# Shaping a nanobody against a DUF3219 protein

The target is a DUF3219 domain-containing protein from Bacillaceae.

Target sequence: MKQNLFINDFKIEAEQIMHQFVEKDGRKVNKLTIDFIVSHEDYHDVTTLLYKNNFDVKVPDSNLSFQAKISNYATSITNLYEENSKGTFHLELQEM

Starting nanobody, numbered sequentially along the chain: QVQLQESGGGLVQAGGSLRLSCAASGSIDSISIWTWYRQAPGKQREWVATMLFDIGAFYASSVEGRFTLSRDNAKNTVYLQMNSLKPEDTAVYYCNLLQDFREYWGQGTQVTVSS

The two are predicted to dock like this:
Amino acid sequence: MKQNLFINDFKIEAEQIMHQFVEKDGRKVNKLTIDFIVSHEDYHDVTTLLYKNNFDVKVPDSNLSFQAKISNYATSITNLYEENSKGTFHLELQEM
Amino acid sequence: QVQLQESGGGLVQAGGSLRLSCAASGSIDSISIWTWYRQAPGKQREWVATMLFDIGAFYASSVEGRFTLSRDNAKNTVYLQMNSLKPEDTAVYYCNLLQDFREYWGQGTQVTVSS
């Protein structure tokens, strides 16, 4: 099921959101694993968003709100055909 | 098209330093993303560090504080300064460039850290 999240007020419609708690320095913190599709048209906006690496993350459907940084990053640009090219961004965001 | 060439790998003792270079041939635009990944035998490829175009750099927790990205725009080259190297840093290091919605990969450079 697709879900919406907001990173610094930028809306992302995720293909998948997985939330978990992880341990950092003896405390339990939020972690989101997010897969989303980026079109050629959205590429600039997404790369500009990632530049900040200090994110206010909100997932309204799960009543989640926390500040995070990138803990893992990967891309896959497998469809390089013309103007309809798509890529998958895999982000892991961990609460600071 | 862009071609990437990594260099600077080698054999170093634990506690030592290496500087990897990734030089690009071809046209590089201002909104490019440079990433270093590494892969040890029998393991999955691991994200190391990413530099967003001109100022943003962020690192995997396993290397934060020890590795530093930098960029020389005149040479279309990014560098990964690796300090305080540990045996677990042993891997083939791959440079990746994402530009104009295309990914480019280098061939990799071997880093071996002996104890």

All structures and binding changes here are computed predictions, not laboratory measurements.

## The CDR2 and CDR3 loops

The starting nanobody has no reliable placement on the target. What happens with G56R/E103D, which adds a positive charge to its CDR2 and shortens an acidic side chain in its CDR3? Computed binding goes down. This design cannot be placed reliably either, so no contacts explain the drop, and the start remains the baseline.

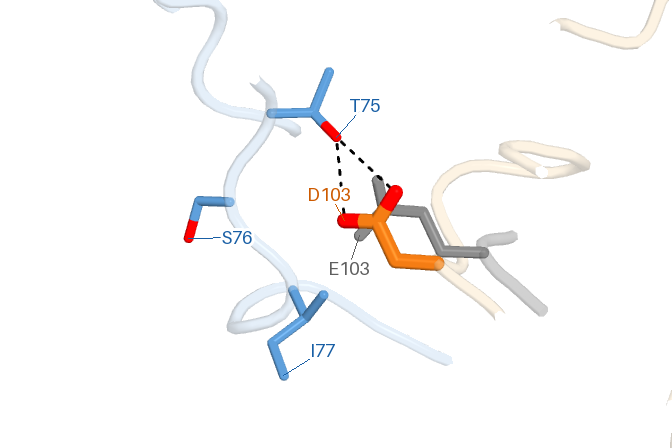
E103D near target T75, S76 and I77, with the old side chain gray, the new one orange and target residues blue. Here and below, any dashes link polar atoms that lie close in one sampled model; the discussion ignores those that don't recur across predictions.

What if L52W instead puts a broad aromatic ring in CDR2? Computed binding goes up sharply, and this becomes the baseline. The nanobody now has a defined position, with W52 against target T47, L50, Y51 and Y73. The ring probably anchors it by covering this largely hydrophobic patch.

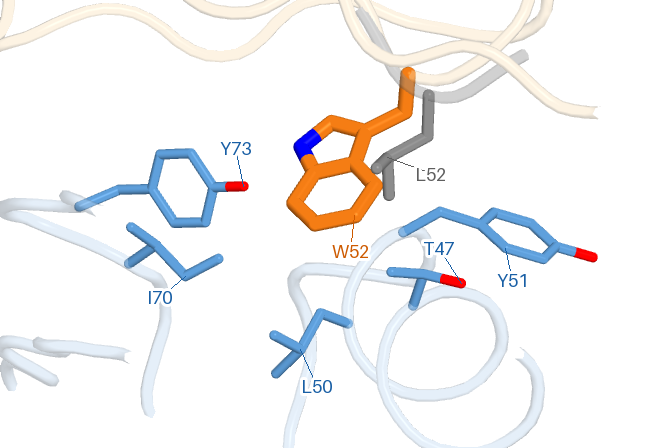
L52W among target T47, L50, Y51 and Y73.

Binder E103 now hydrogen-bonds to target T75 and the backbone of I77, and also rests against I77. How does the nonpolar substitution E103I fare? It underperforms badly in silico and is dropped. The model can no longer settle on a placement, plausibly because an isoleucine side chain cannot make those hydrogen bonds.

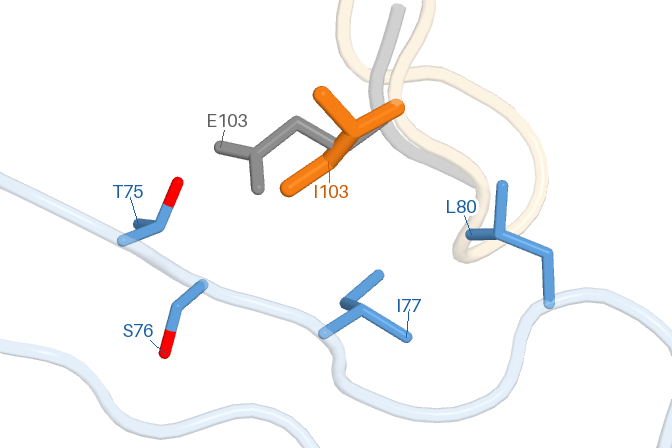
E103I beside target T75, S76, I77 and L80.

## Around the target's H44 and Y51

Binder I31 lies against target H44, binder S32 has no stable partner, and binder T50 and D100 only graze the target, at Y73 and at H40 and Y43 respectively. What does I31R/S32K/T50L/D100S do? It outperforms the baseline in silico, and all four substitutions are kept.

R31 still leans on target H44 and adds hydrogen bonds to its backbone and to T47 and T48. Binder L50 and T35 pack against target Y73, while K32 stays free and S100 brushes target Y43. Binder W52 gains a hydrogen bond to the target's T47 backbone, and binder F58 leaves target Y51. The new bonds and packing probably help, though no single substitution can take the credit.

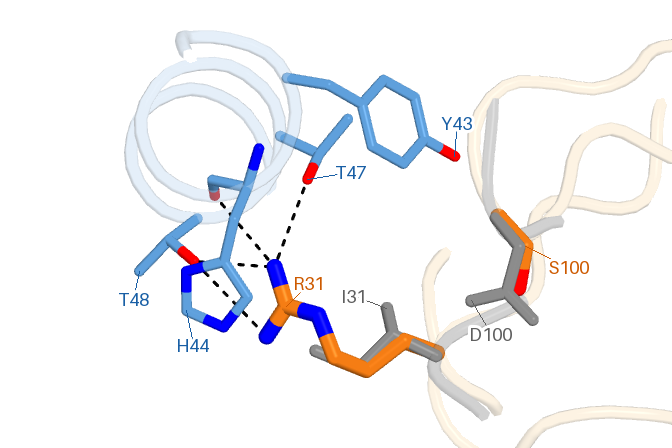
I31R and D100S near target Y43, H44, T47 and T48.

Binder I55 sits against target Y51. What comes of placing a charge there with I55R? Computed binding goes down, so I55 stays. Arginine still reaches Y51, but binder W52 loses its hydrogen bond to the target backbone, suggesting that the substitution unsettles the neighboring part of CDR2.

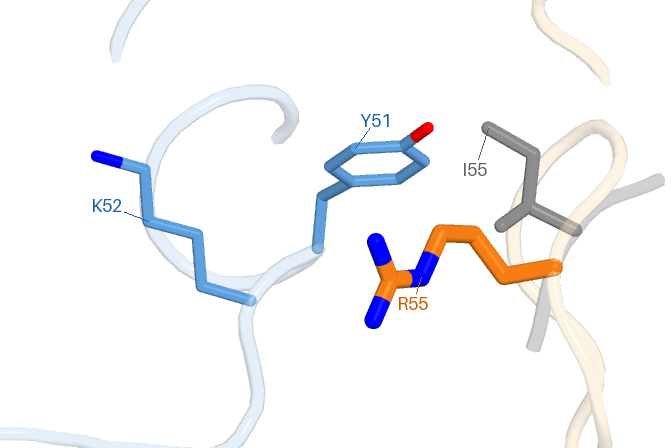
I55R beside target Y51 and K52.

Binder F53 covers target T47 and Y51, while binder E103 holds target T75 and I77. How does F53Y/E103Q compare? Computed binding falls steeply, and the design is discarded. Y53 has no lasting contact, and Q103 keeps the bond to target T75 but trades I77 for a backbone hydrogen bond to N79. Binder R31 also loses its bonds to target T47 and the H44 backbone. Both substitutions are chemically modest, and either could be responsible.

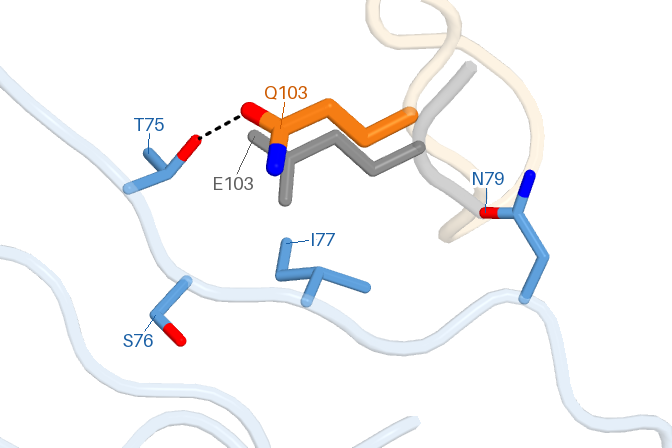
E103Q with target T75, I77 and N79.

Binder R31 bonds to target H44, T47 and T48. In CDR3, L98 contacts target Y43 and I77, S100 skims target Y43, and R102 forms a salt bridge with target E82. Where does R31Y/L98Y/S100A/R102Y lead? It underperforms heavily in silico, leaving the baseline in place. No dependable complex emerges. Losing the arginines' polar contacts or crowding the interface with rings could explain this, but the causes cannot be separated.

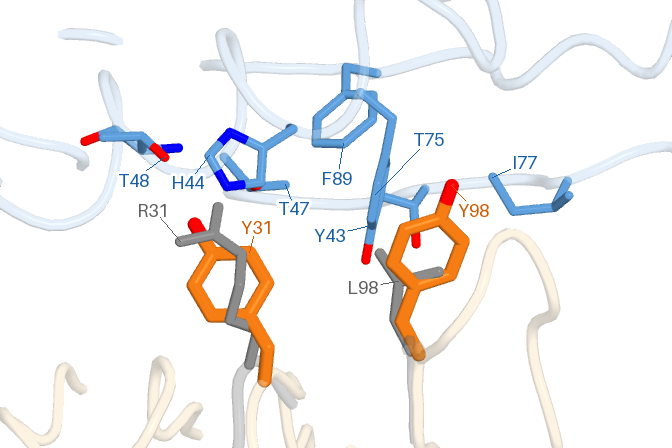
R31Y and L98Y, laid onto the earlier design's pose, near target Y43, H44, T47 and I77.

## The patches around the target's I70 and Y43

Binder W52 spans target T47, L50, Y51 and Y73 and bonds to the T47 backbone, while binder F58 meets target N53 and I70. What follows when W52F/F58I shrinks both? Computed binding goes up greatly, making this the new baseline. F52 packs against target L50, Y51 and I70, and I58 keeps its predecessor's partners. The tryptophan's hydrogen bond is evidently dispensable. The smaller pair may fit better around I70, although their separate contributions are unknown.

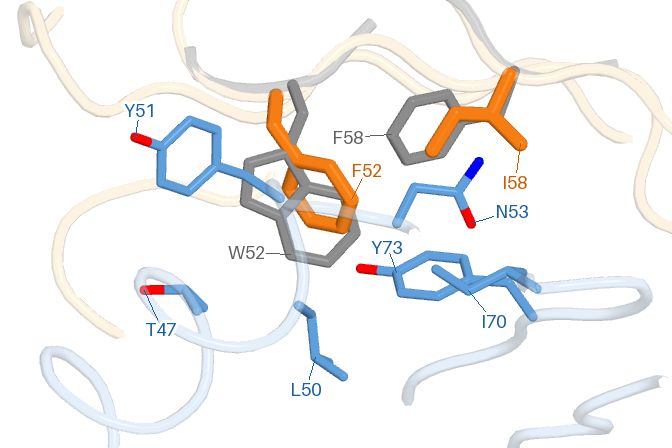
W52F and F58I among target L50, Y51, N53 and I70.

Binder F101 nestles among target V38, S39, H40, Y43, I77, S85, K86 and G87. In CDR2, L50 touches target Y73, and F52 and I58 share target I70. What is the effect of L50T/F52I/I58F/F101L? Computed binding drops far below the baseline, and none of it is kept.

L101 no longer reaches target I77, K86 or G87, I52 misses target I70, and binder E103 loses its bond to the I77 backbone. T50 and F58 retain the earlier partners, and binder E64 gains a salt bridge with target K69. Removing the rings at 52 and 101 is a likely cause, though neither substitution is isolated here.

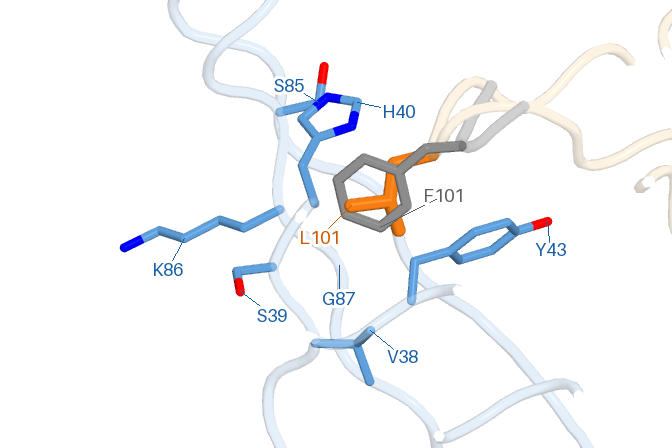
F101L among target V38, H40, Y43, S85, K86 and G87.

Binder I33 touches target T47, and binder L98 lies against target Y43 and I77. How does I33L/L98Y perform? It underperforms by a wide margin in silico and is set aside. Packing actually spreads: both new side chains reach target F89, L33 adds target Y43, and Y98 adds target T75. However, binder R31 turns to target Y43 and gives up hydrogen bonds to T47, T48 and the H44 backbone. The added bulk may displace contacts worth more than those it creates.

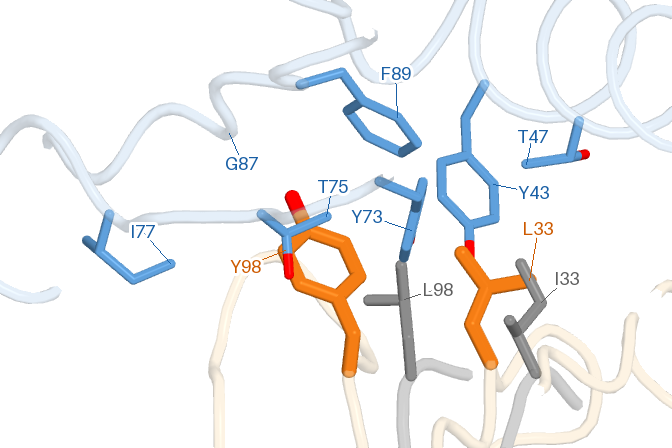
L98Y and I33L near target Y43, T47, T75, I77 and F89.

## The target's Y81 loop and helical face

In this baseline, binder R102 rests on target L80 and Y81. What does R102V change? Computed binding stays about level, and R102 is retained. Valine only grazes target N79, which suggests that the arginine's contacts with this loop contribute little.

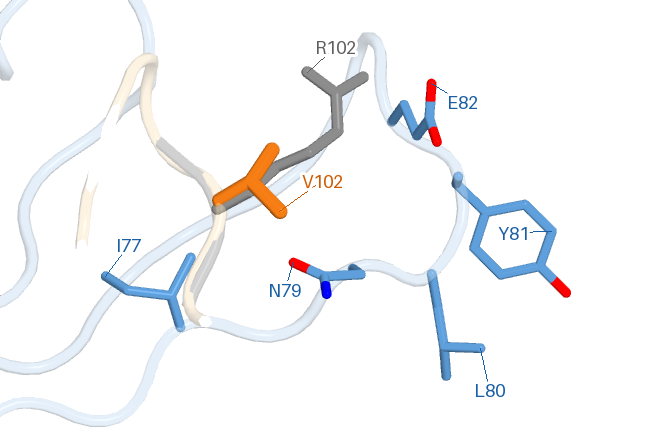
R102V beside target N79, L80, Y81 and E82.

Binder R31 packs against target H44 and hydrogen-bonds to H44, T47 and T48. What happens when R31N offers a shorter polar side chain? Computed binding goes down sharply, so arginine stays. N31 makes only a backbone hydrogen bond to target Y43, and binder F53 loses touch with target Y51. Polarity alone seems insufficient, probably because arginine's length and branched, hydrogen-donating tip let it span a turn of the helix.

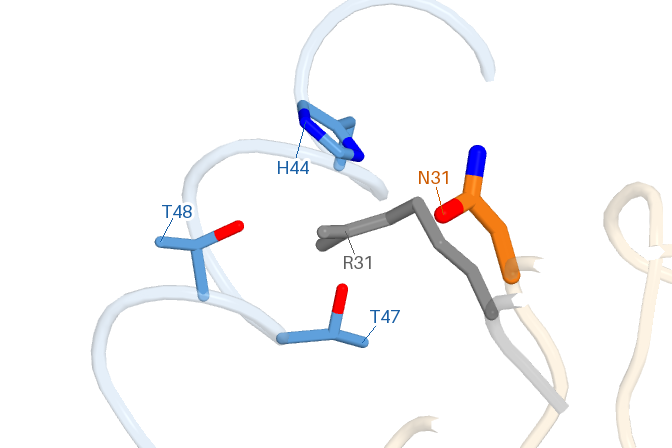
R31N near target H44, T47 and T48.

Binder F52 contacts target L50, Y51 and I70. What if F52L restores the starting residue? The design strongly underperforms in silico and is not kept. Leucine holds on to target L50 and Y51 but falls short of I70. Together with the earlier gain from tryptophan, this points to a preference for an aromatic ring at position 52.

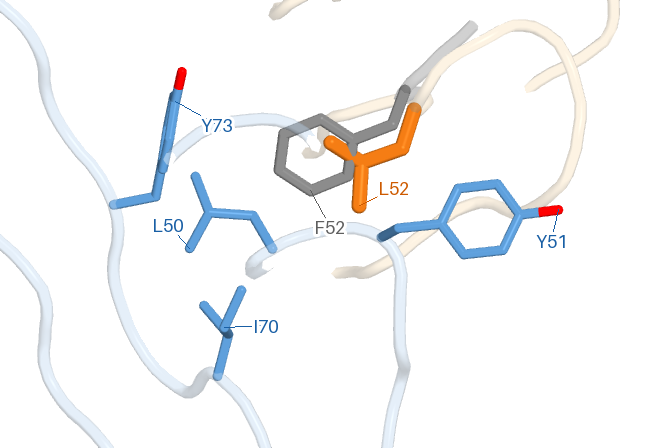
F52L among target L50, Y51, I70 and Y73.

Binder I55 leans on target Y51, and binder F101 fills the site lined by target Y43 and its neighbors. How does I55F/F101V, adding one ring and removing another, turn out? Computed binding goes far down, and the baseline stands.

F55 still touches target Y51, but V101 loses target V38, S39, Y43 and G87. Binder R31 sheds its bonds to target H44 and T47, even as binder I33 and F52 gain packing. An underfilled site at 101 would agree with the earlier leucine design, though I55F may share the blame.

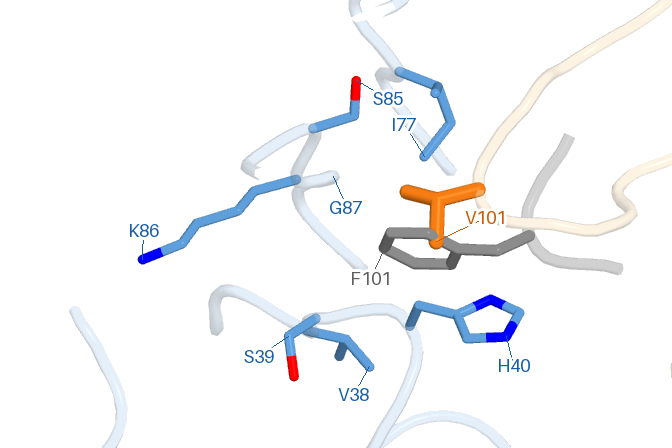
F101V with target V38, H40, I77, S85 and K86.

Binder Y104 only brushes target Y81. Does Y104R make a difference? It performs about the same in silico, so the baseline is unchanged. R104 finds no steady partner, while binder F52 picks up target Y73. Position 104 appears to be peripheral.

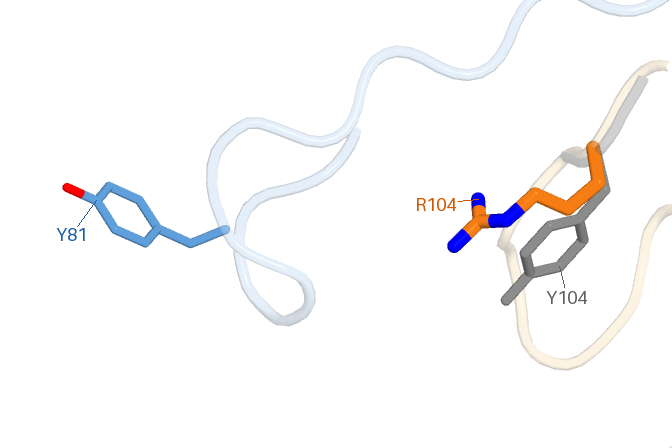
Y104R beside target Y81.

Binder F53 lies across target T47 and Y51, and binder Y104 still skims target Y81. What results from F53R/Y104A? Computed binding goes down steeply, and the design is dropped. R53 exchanges that packing for a hydrogen bond to target T48, A104 makes no stable contact, and binder R31 loses bonds to target T47, T48 and the H44 backbone. Since position 104 tolerates arginine, F53R is the likelier cause, perhaps by competing with R31, but Y104A is not tested alone.

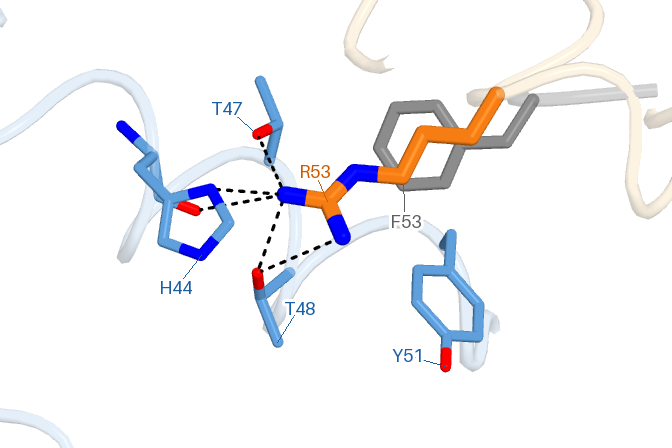
F53R near target H44, T47, T48 and Y51.

## The whole interface

The best design carries I31R/S32K/T50L/L52F/F58I/D100S. It far outperforms the start in silico, with a confidently predicted interface.

Its sequence: QVQLQESGGGLVQAGGSLRLSCAASGSIDSRKIWTWYRQAPGKQREWVALMFFDIGAIYASSVEGRFTLSRDNAKNTVYLQMNSLKPEDTAVYYCNLLQSFREYWGQGTQVTVSS

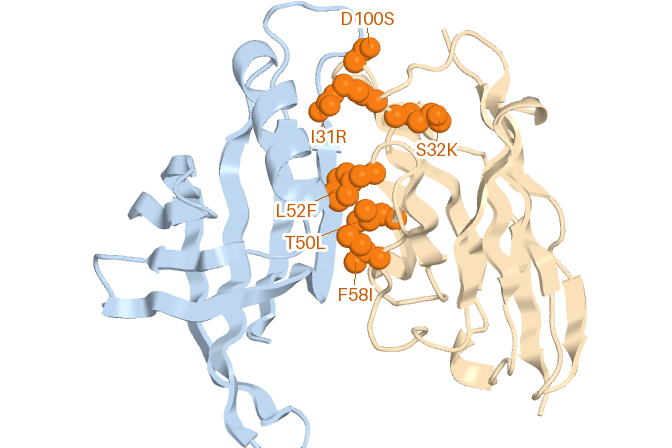
The final complex, with the target pale blue, the binder pale orange and side chains that differ from the start as orange spheres.

The predictions most clearly favor three binder features: a long hydrogen-bond donor, R31, facing target H44, T47 and T48; an aromatic ring, F52, on target L50, Y51 and I70; and a glutamate, E103, bonding to target T75 and the I77 backbone. Designs with several substitutions suggest, less directly, phenylalanine at binder positions 53 and 101 and aliphatic side chains at 33, 50, 58 and 98. Isoleucine is preferred to arginine at 55, while 102 and 104 appear to have room for variation.

The predictions disfavor shortening binder R31, making position 103 nonpolar, or removing the rings at 52, 53 and 101. They also argue against extra bulk or charge that gains contacts at the cost of R31's hydrogen bonds to the target helix.